A lone phenylalanine set among methionines was the most distinctive residue of the site on the target, the probable peroxisomal protein POX18 from Pfiesteria piscicida.

Target sequence: MSKAIFDQIEAAVKAKGAELVKMGGAVFQLNVGNDKLCIDLKNGSGSTKHGDGDKPDVTLTMKEEDFVAMAAGKLDGMQAFMGGKLKIAGNMMLAQKLGPILESAR

Starting design, a 91-residue minibinder: DSEEEEREAYKQFVFILKSAKKLAKKKGFSKKEVKKLFRVIYKAFKGEPVDKKDIPKEFMTEGFIEYLKSLSPHFKISEKEFEDLFEKIYN

Folding the sequences together gives this model.
Amino acid sequence: MSKAIFDQIEAAVKAKGAELVKMGGAVFQLNVGNDKLCIDLKNGSGSTKHGDGDKPDVTLTMKEEDFVAMAAGKLDGMQAFMGGKLKIAGNMMLAQKLGPILESAR
Amino acid sequence: DSEEEEREAYKQFVFILKSAKKLAKKKGFSKKEVKKLFRVIYKAFKGEPVDKKDIPKEFMTEGFIEYLKSLSPHFKISEKEFEDLFEKIYN
């Protein structure tokens, strides 16, 4: 399930990277279960990389089921963070931008 | 460390408080209960012991408490300043 969402993000960055760079302006490290995706929306017209990225501005860690729920709009990000379903390292203000980016990738 | 780091940490703290108020009000918390929650957040920020039985489980997980504590090296806020901030955010 998370692979399908990662594929959508990768496709969206490939197709709309410049627009997404204007929205995000950051390097996001996404750790979902055992899967990792680095989403660079800070440099160039954007890119993605499987695994660990270099010097992410914010790292988000969560279980696959919670990630799927958040991507579907069924789980609020701040509620997930306060409730322990989402772990954030780095700038939380940047983390809140990922929601619109995921929505745009649909 | 720097003025920029202080400002960013403070903004994150305020954002956390606003988000906590919004969620608490959605769950039916009174102003008095939100004020209690804010005081617990303030204790966690300062690194003081927090009695988890006095707050809903949804708000004070280990990860959230640790994140709040991680902001404290970057700025200081007195109890008076925090109380003023609560009134500003709540109203």
């Amino acid at each position: 399930m998370s692979k399908a969402i990662f594929d959508q993000i990768e496709a969206a960055v490939k197709a709309k990277g410049a627009e997404l760079v204007k929205m995000g302006g950051a390097v996001f490290q996404l750790n979902v279960g055992n899967d990792k995706l680095c989403i660079d929306l800070k440099n160039g017209s954007g890119s993605t990389k499987h695994g660990d990225g270099d010097k992410p501005d914010v790292t988000l860690t969560m279980k696959e089921e919670d990630f799927v729920a958040m991507a579907a709009g069924k789980l609020d990000g701040m509620q997930a963070f306060m409730g322990g379903k989402l772990k954030i390292a780095g700038n939380m203000m940047l983390a809140q931008k990922l929601g619109p980016i995921l929505e745009s990738a649909r | 460390d720097s003025e920029e780091e202080e400002r960013e940490a403070y903004k994150q703290f305020v954002f956390i408080l606003k988000s906590a108020k919004k969620l608490a009000k959605k769950k039916g918390f009174s102003k008095k209960e939100v004020k209690k929650l804010f005081r617990v957040i303030y204790k966690a920020f300062k690194g003081e012991p927090v009695d988890k039985k006095d707050i809903p489980k949804e708000f004070m997980t280990e990860g959230f408490i640790e994140y709040l504590k991680s902001l404290s090296p970057h700025f200081k806020i007195s109890e008076k300043e925090f109380e003023d901030l609560f009134e500003k955010i709540y109203n």

However plausible they seem, the structures and binding effects described here were computed, never measured.

At the start, the binder's first helix laid F15, I16, S19, A20 and L23 across a target surface that included M78, Q79, M82, M92 and M93. Binder loop residues F59 and T61 met target M82 through G84, while F64 and Y67, on the third helix, both leaned against the phenylalanine, target F81. All mutations below were in the binder.

## Candidate 1: positions 77 and 83

Under I to V at position 77 and E to D at position 83, the predicted affinity moved downward. Neither I77, in a loop, nor E83, on the fourth helix, had steadily touched the target, and the mutant could not be placed reliably. The contacts left the loss unexplained, and the starting design stood.

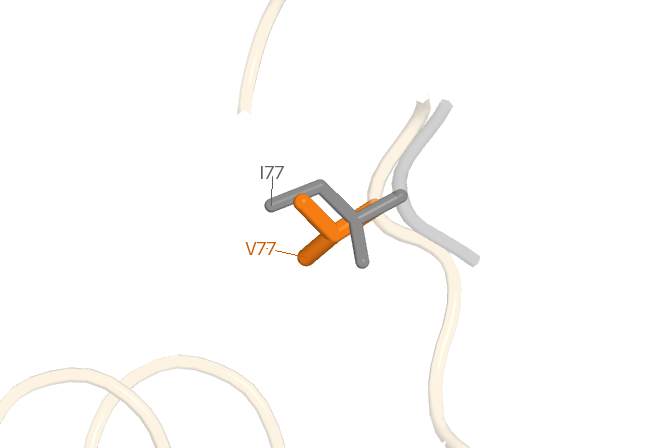
I to V at position 77, overlaid on the earlier pose, with the old side chain gray and the new orange; target residues, blue in close-ups, were too distant to draw. Each close-up shows one of several predicted models, with close polar atoms joined by dashes; the text counts only contacts that most of the models share.

## Candidate 2: position 60

The computed effect of M to V at position 60, judged against the best design so far, was neutral. Both side chains only grazed target M82 from the loop, so there was probably little packing to lose. The methionine stayed.

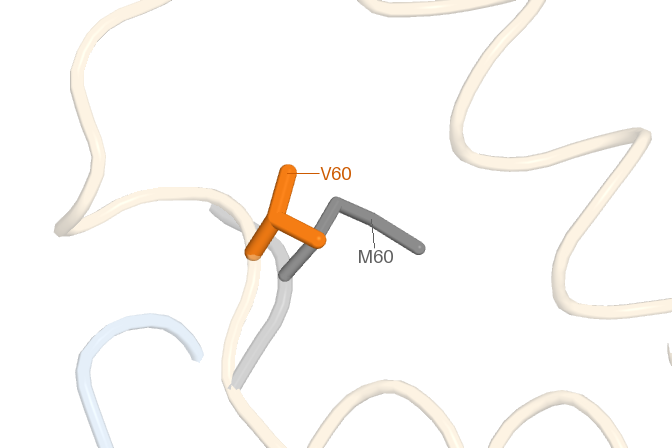
M to V at position 60, with no target residue near enough to draw.

## Candidate 3: positions 8 and 23

The sequence containing E to K at position 8 and L to E at position 23 was predicted to bind more loosely and was dropped. On the first helix, E8 had hydrogen-bonded to target N91 and L23 had rested on target Q79. No trustworthy pose emerged; reversing a charge or putting one in place of a nonpolar contact could each have been responsible.

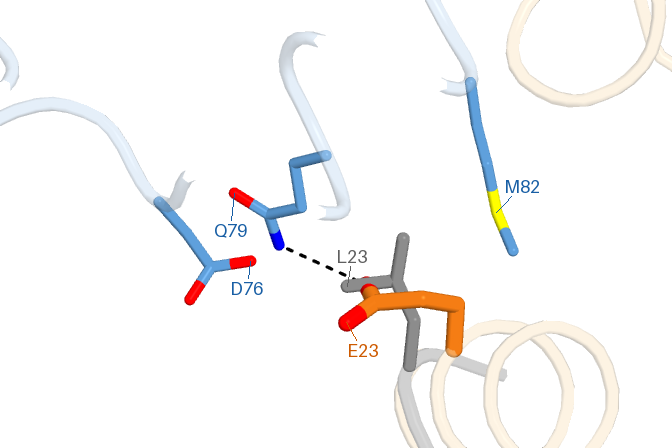
L to E at position 23, beside target D76, Q79 and M82.

## Candidate 4: positions 61 and 72

Together, T to S at position 61 and S to G at position 72 were favorable for modelled binding. In the loop, T61 had lain against target G83 and G84. Serine kept the G83 contact, hydrogen-bonded to the backbone of target F81, and made a main-chain hydrogen bond with target M82, although binder Q12 lost its packing against target N91.

Shedding a methyl group may have let the loop settle closer, but an indirect effect of position 72, off the interface on the third helix, remained possible. Both mutations were carried forward.

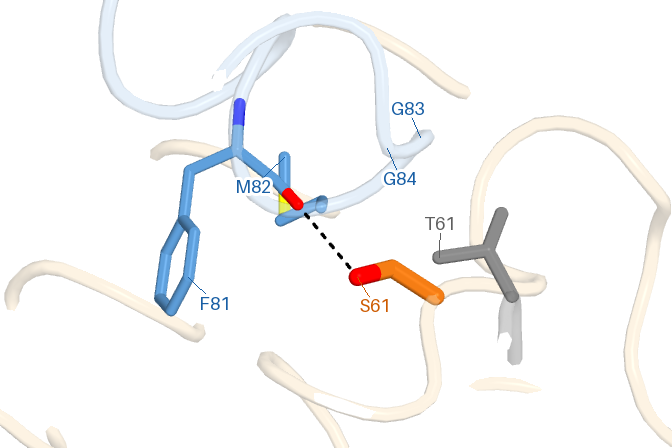
T to S at position 61, beside target F81, M82, G83 and G84.

## Candidate 5: positions 62 and 63

With E to D at position 62 and G to N at position 63, the expected affinity rose, and both were kept. Position 62, early in the third helix, made no lasting contact either way. G63 had scarcely reached target F81, whereas asparagine packed against it and hydrogen-bonded to the backbone of target I88. Binder Y67 also picked up target M93. An amide suits exposed strand backbone, making N63 the likelier contributor, though it was never tested alone.

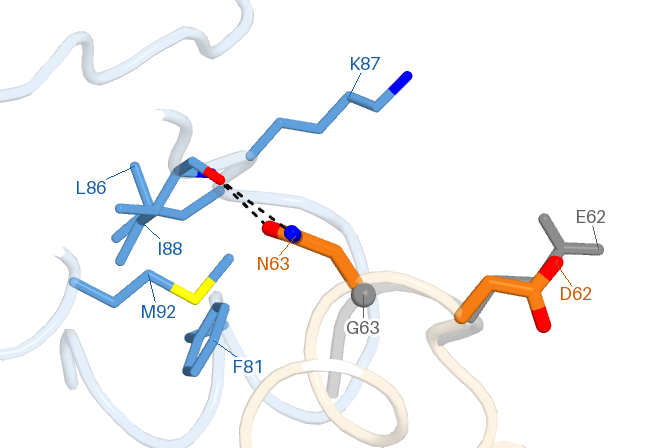
G to N at position 63 and E to D at position 62, with target F81, K87 and I88.

## Candidate 6: positions 23 and 64

The effect of L to I at position 23 with F to Y at position 64 was a reduction in predicted binding, so neither was kept. I23 added target M78 to its Q79 contact, and Y64 still sat on target F81 and M82. Binder A20 gained target M82 while Y67 lost target M93. A hydroxyl may have been unwelcome in that nonpolar spot, but the contacts did not settle the cause.

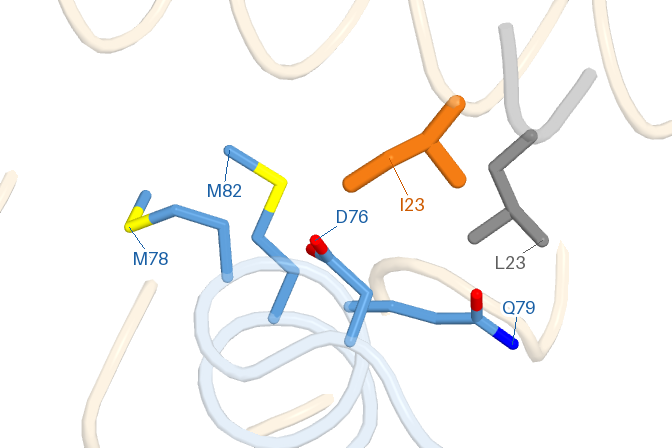
L to I at position 23, near target M78, Q79 and M82.

## Candidate 7: positions 15 and 64

The sequence containing F to L at position 15 and F to N at position 64 bound far more loosely in the model and was discarded. L15 still touched target M78, and N64 still met target F81 and M82, even hydrogen-bonding to the latter's backbone. Contacts shifted elsewhere, some forming while binder E58 and F59 let go of target G83 and M82, respectively. The new contacts apparently could not replace the broad surfaces of the aromatic rings.

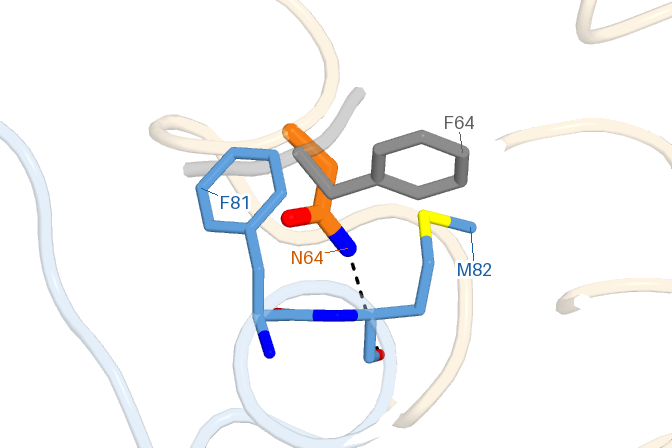
F to N at position 64, against target F81 and M82.

## Candidate 8: positions 15 and 23

Combining F to Y at position 15 with L to F at position 23 was neutral for computed binding. The new residues kept the same target partners, M78 and Q79 respectively, while binder F59 slipped off target M82. The first helix seemed to accommodate the extra bulk without profiting, and the pair was left behind.

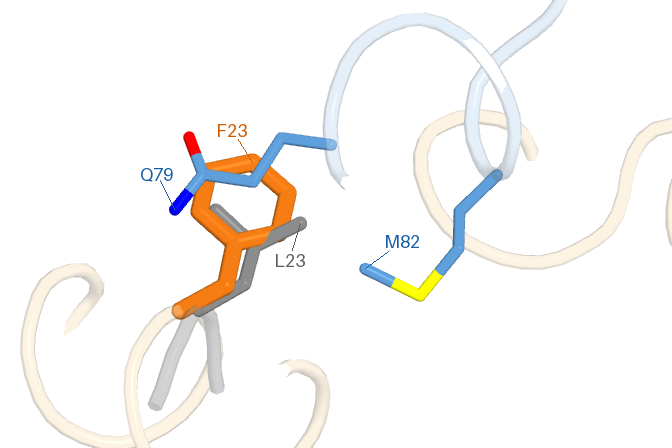
L to F at position 23, beside target Q79 and M82.

## Candidate 9: positions 64 and 67

Under F to A at position 64 and Y to F at position 67, the predicted affinity fell steeply, and neither was retained. A64 reached target F81 but no longer M82, F67 lost target M93, and binder N63 came off F81. Binder F15 and I16 gained packing around target M92, evidently too little to compensate. Removing the ring at 64 plausibly left a hollow, though this pair alone could not assign blame.

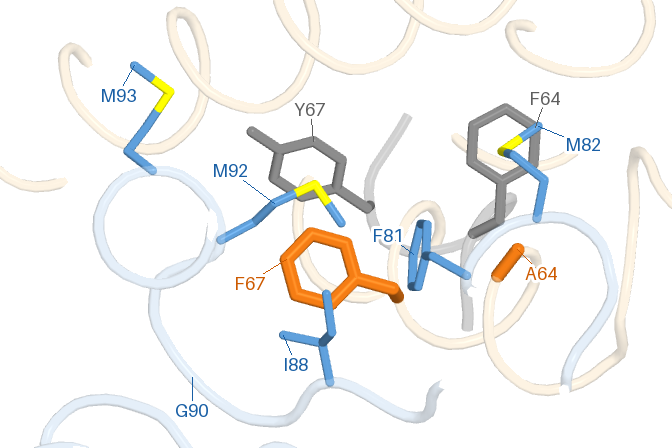
F to A at position 64 and Y to F at position 67, with target F81, M82, M92 and M93.

## Candidate 10: positions 23 and 83

Against the best design so far, the modelled effect of L to I at position 23 and E to D at position 83 was neutral. Isoleucine rested on target Q79 as the similarly nonpolar leucine had, and position 83 stayed off the interface. Binder A20 gained target M82 and Y67 lost target M93. The pair was not adopted, but it pointed to Y64 as the likelier problem in candidate 6.

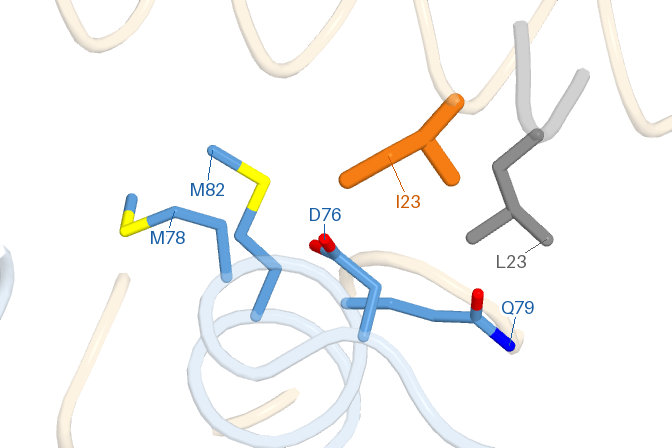
L to I at position 23, with target D76, M78, Q79 and M82.

## Candidate 11: position 67

The sequence containing Y to E at position 67 was predicted to bind much more loosely. The tyrosine had covered target F81, M92 and M93, and with glutamate no dependable pose was found. A carboxylate is costly to bury and was presumably a poor substitute for a ring on this greasy patch. Tyrosine stayed.

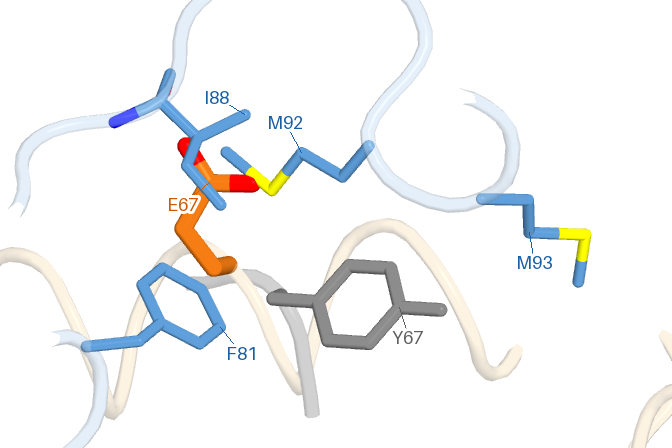
Y to E at position 67, overlaid on the earlier pose, with target F81, I88, M92 and M93.

## Candidate 12: positions 64 and 71

Pairing F to M at position 64 with L to I at position 71 was unfavorable for predicted binding, and both were dropped. M64 still contacted target F81 and M82, while I71, farther along the third helix, lost leucine's faint touch on target M93. A flexible chain may have filled the space less well than a flat ring, although either mutation could have mattered.

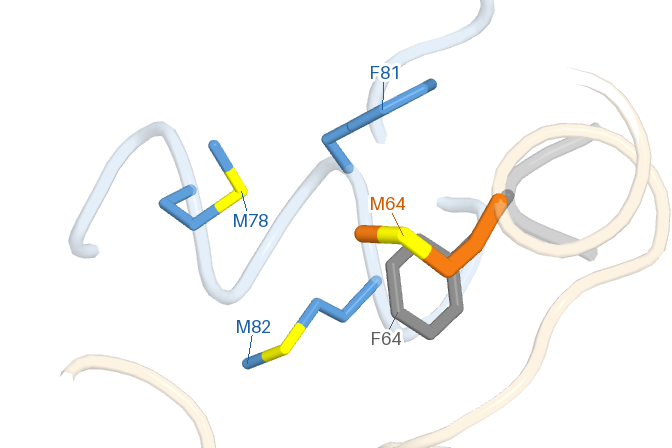
F to M at position 64, among target M78, F81 and M82.

## Candidate 13: positions 60 and 83

Under M to R at position 60 and E to D at position 83, the computed affinity moved upward, and both were carried forward. Where M60 had only brushed target M82, R60 made a main-chain hydrogen bond with it. D83 made no steady contact, and binder N63 and Y67 lost packing on target F81 and M93, respectively. Since the new bond used backbone atoms, arginine may have acted through loop shape, but its share was not isolated.

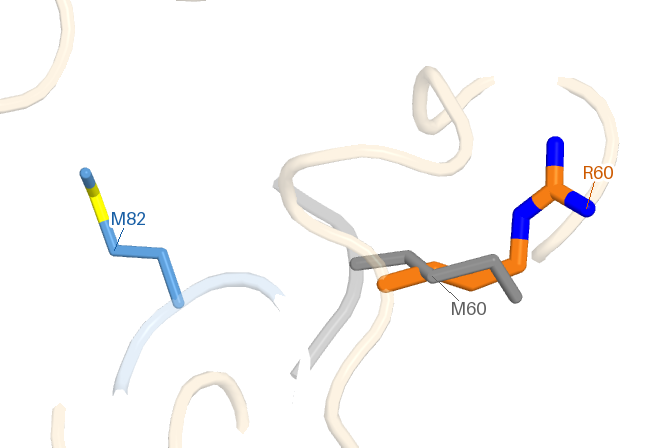
M to R at position 60, beside target M82.

## Candidate 14: positions 20 and 63

The effect of A to F at position 20 with N to V at position 63 was a large reduction in expected binding, and the pair was rejected. A20 had lightly touched target M82, and N63 had bonded to the backbone of target I88. The mutant's placement was uncertain, but a valine side chain cannot make that bond, and phenylalanine may have crowded the first helix.

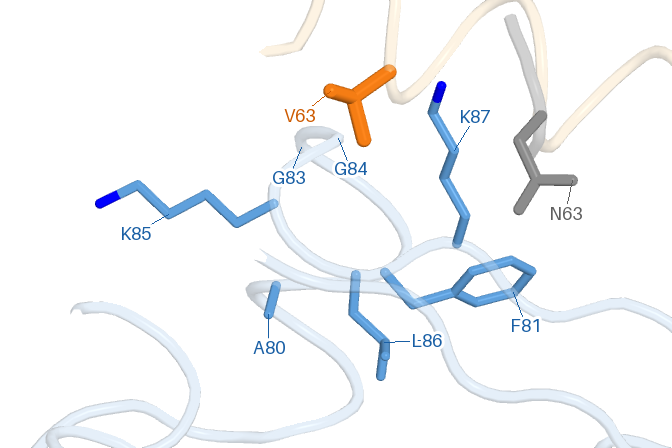
N to V at position 63, overlaid on the earlier pose, near target F81, L86 and K87.

## Candidate 15: position 67

The sequence containing Y to F at position 67 bound with about the same modelled tightness and was not adopted. Either ring lay on target F81 and M92, suggesting that the hydroxyl added little. Although the background had since changed, this also implicated A64 in the steep fall of candidate 9.

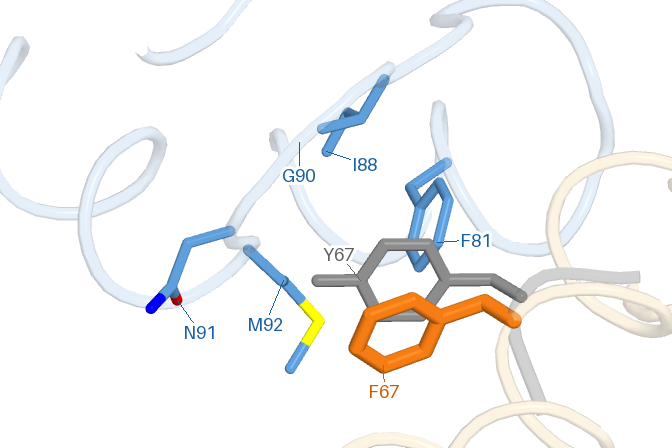
Y to F at position 67, with target F81, G90 and M92.

## Candidate 16: position 49

Changing P to K at position 49 was neutral for predicted binding. This loop position had no stable contact with the target before or after, so the added charge presumably found nothing to engage. Proline remained.

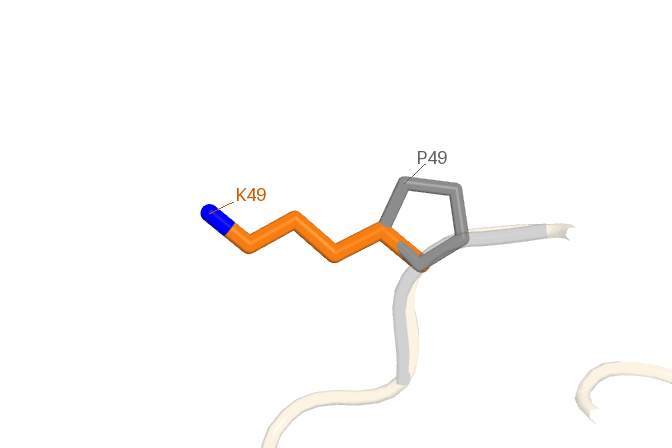
P to K at position 49, with the old binder overlaid on the new pose and no target residue within drawing range.

## Candidate 17: position 70

With S to N at position 70, the predicted affinity rose, and the mutation joined the best design so far. Neither residue held a steady contact with the target from this spot on the third helix, so the contacts did not explain the gain.

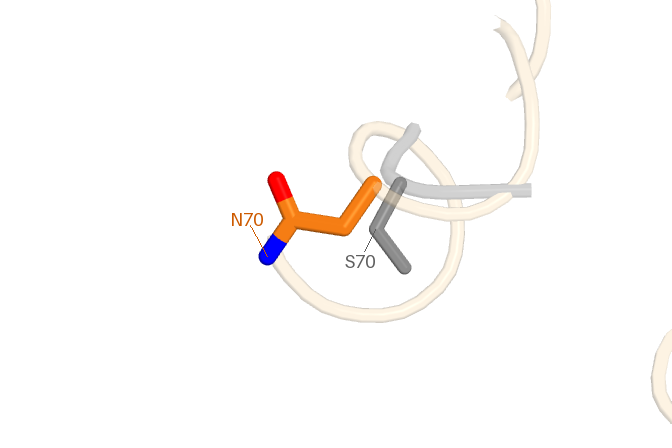
S to N at position 70, with no target residue close enough to show.

## Candidate 18: position 59

The effect of F to I at position 59 on computed binding was a large reduction, so phenylalanine stayed. Isoleucine still touched target M82, and binder I16 and N63 gained packing on target M78 and I88, respectively. However, binder Q12 lost target M92, and F15 lost both M92 and M93. The loop's ring may therefore have helped to seat the first helix.

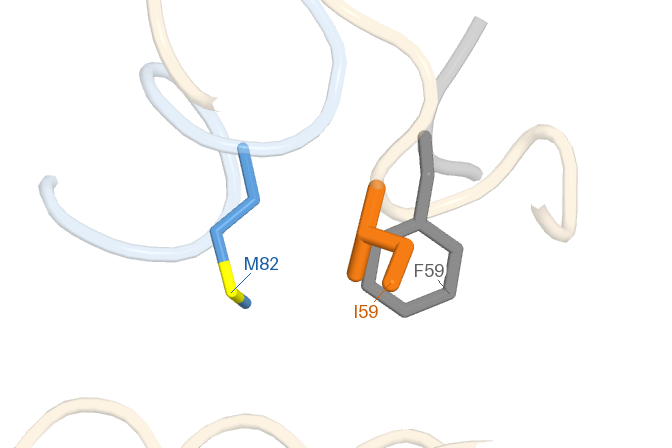
F to I at position 59, against target M82.

## Candidate 19: positions 8 and 67

The sequence containing E to K at position 8 and Y to V at position 67 was predicted to bind more loosely and was set aside. K8 gave up only glancing contacts with target N91 and M93. V67 kept target F81 but lost the packing on M92 and the hydrogen bonds to the G90 and M92 backbone. Binder S61 also lost its main-chain bond to target M82. Valine was probably too short to span the patch, though K8 may have contributed.

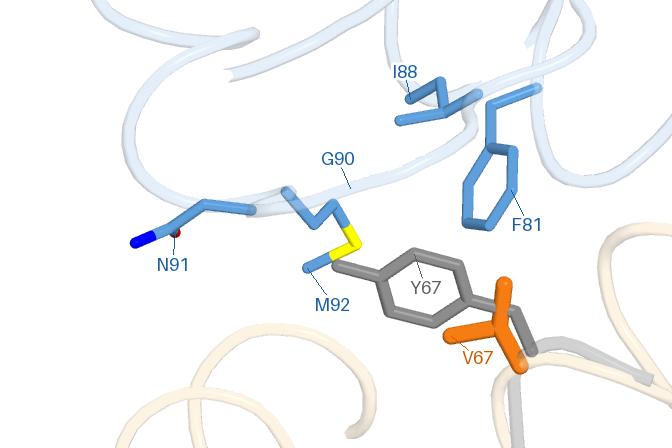
Y to V at position 67, with target F81, G90, N91 and M92.

## The final design

Candidate 17 was the best overall, with predicted binding far better than that of the start. It carried R60, S61, D62, N63, N70, G72 and D83.

Final sequence: DSEEEEREAYKQFVFILKSAKKLAKKKGFSKKEVKKLFRVIYKAFKGEPVDKKDIPKEFRSDNFIEYLKNLGPHFKISEKEFDDLFEKIYN

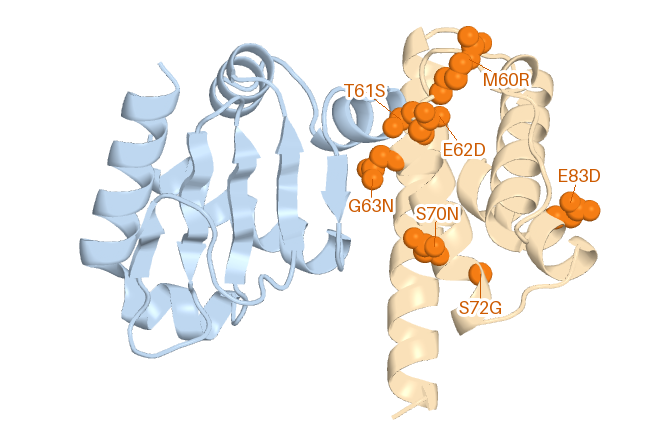
The final complex, with the target pale blue, the binder pale orange and the side chains that differed from the start as orange spheres.

## What the target wanted

The predictions favored aromatic rings around target F81 and its neighboring methionines: phenylalanine at binder positions 59 and 64, and tyrosine or phenylalanine at 67. On the first helix, Q12, F15, I16, S19 and L23 completed the cover over target M78, Q79, M92 and M93, and position 23 appeared to accept other large nonpolar residues.

At the rim of that patch, the favored designs hydrogen-bonded to the target's backbone. The binder's main chain at 58, 60 and 61 paired with target M82 and G83, and binder N63 reached target I88. Arginine at 60, a small serine at 61 and an amide at 63 fitted this arrangement, although each arrived with a second mutation. N70 helped for no visible reason.

The predictions argued against replacing the rings at 59, 64 or 67 with smaller or charged side chains, even where the contacts appeared to survive. Less certainly, because these came in pairs, they also disfavored tyrosine or methionine at 64, valine at 63, a bulky residue at 20, lysine at 8 and glutamate at 23.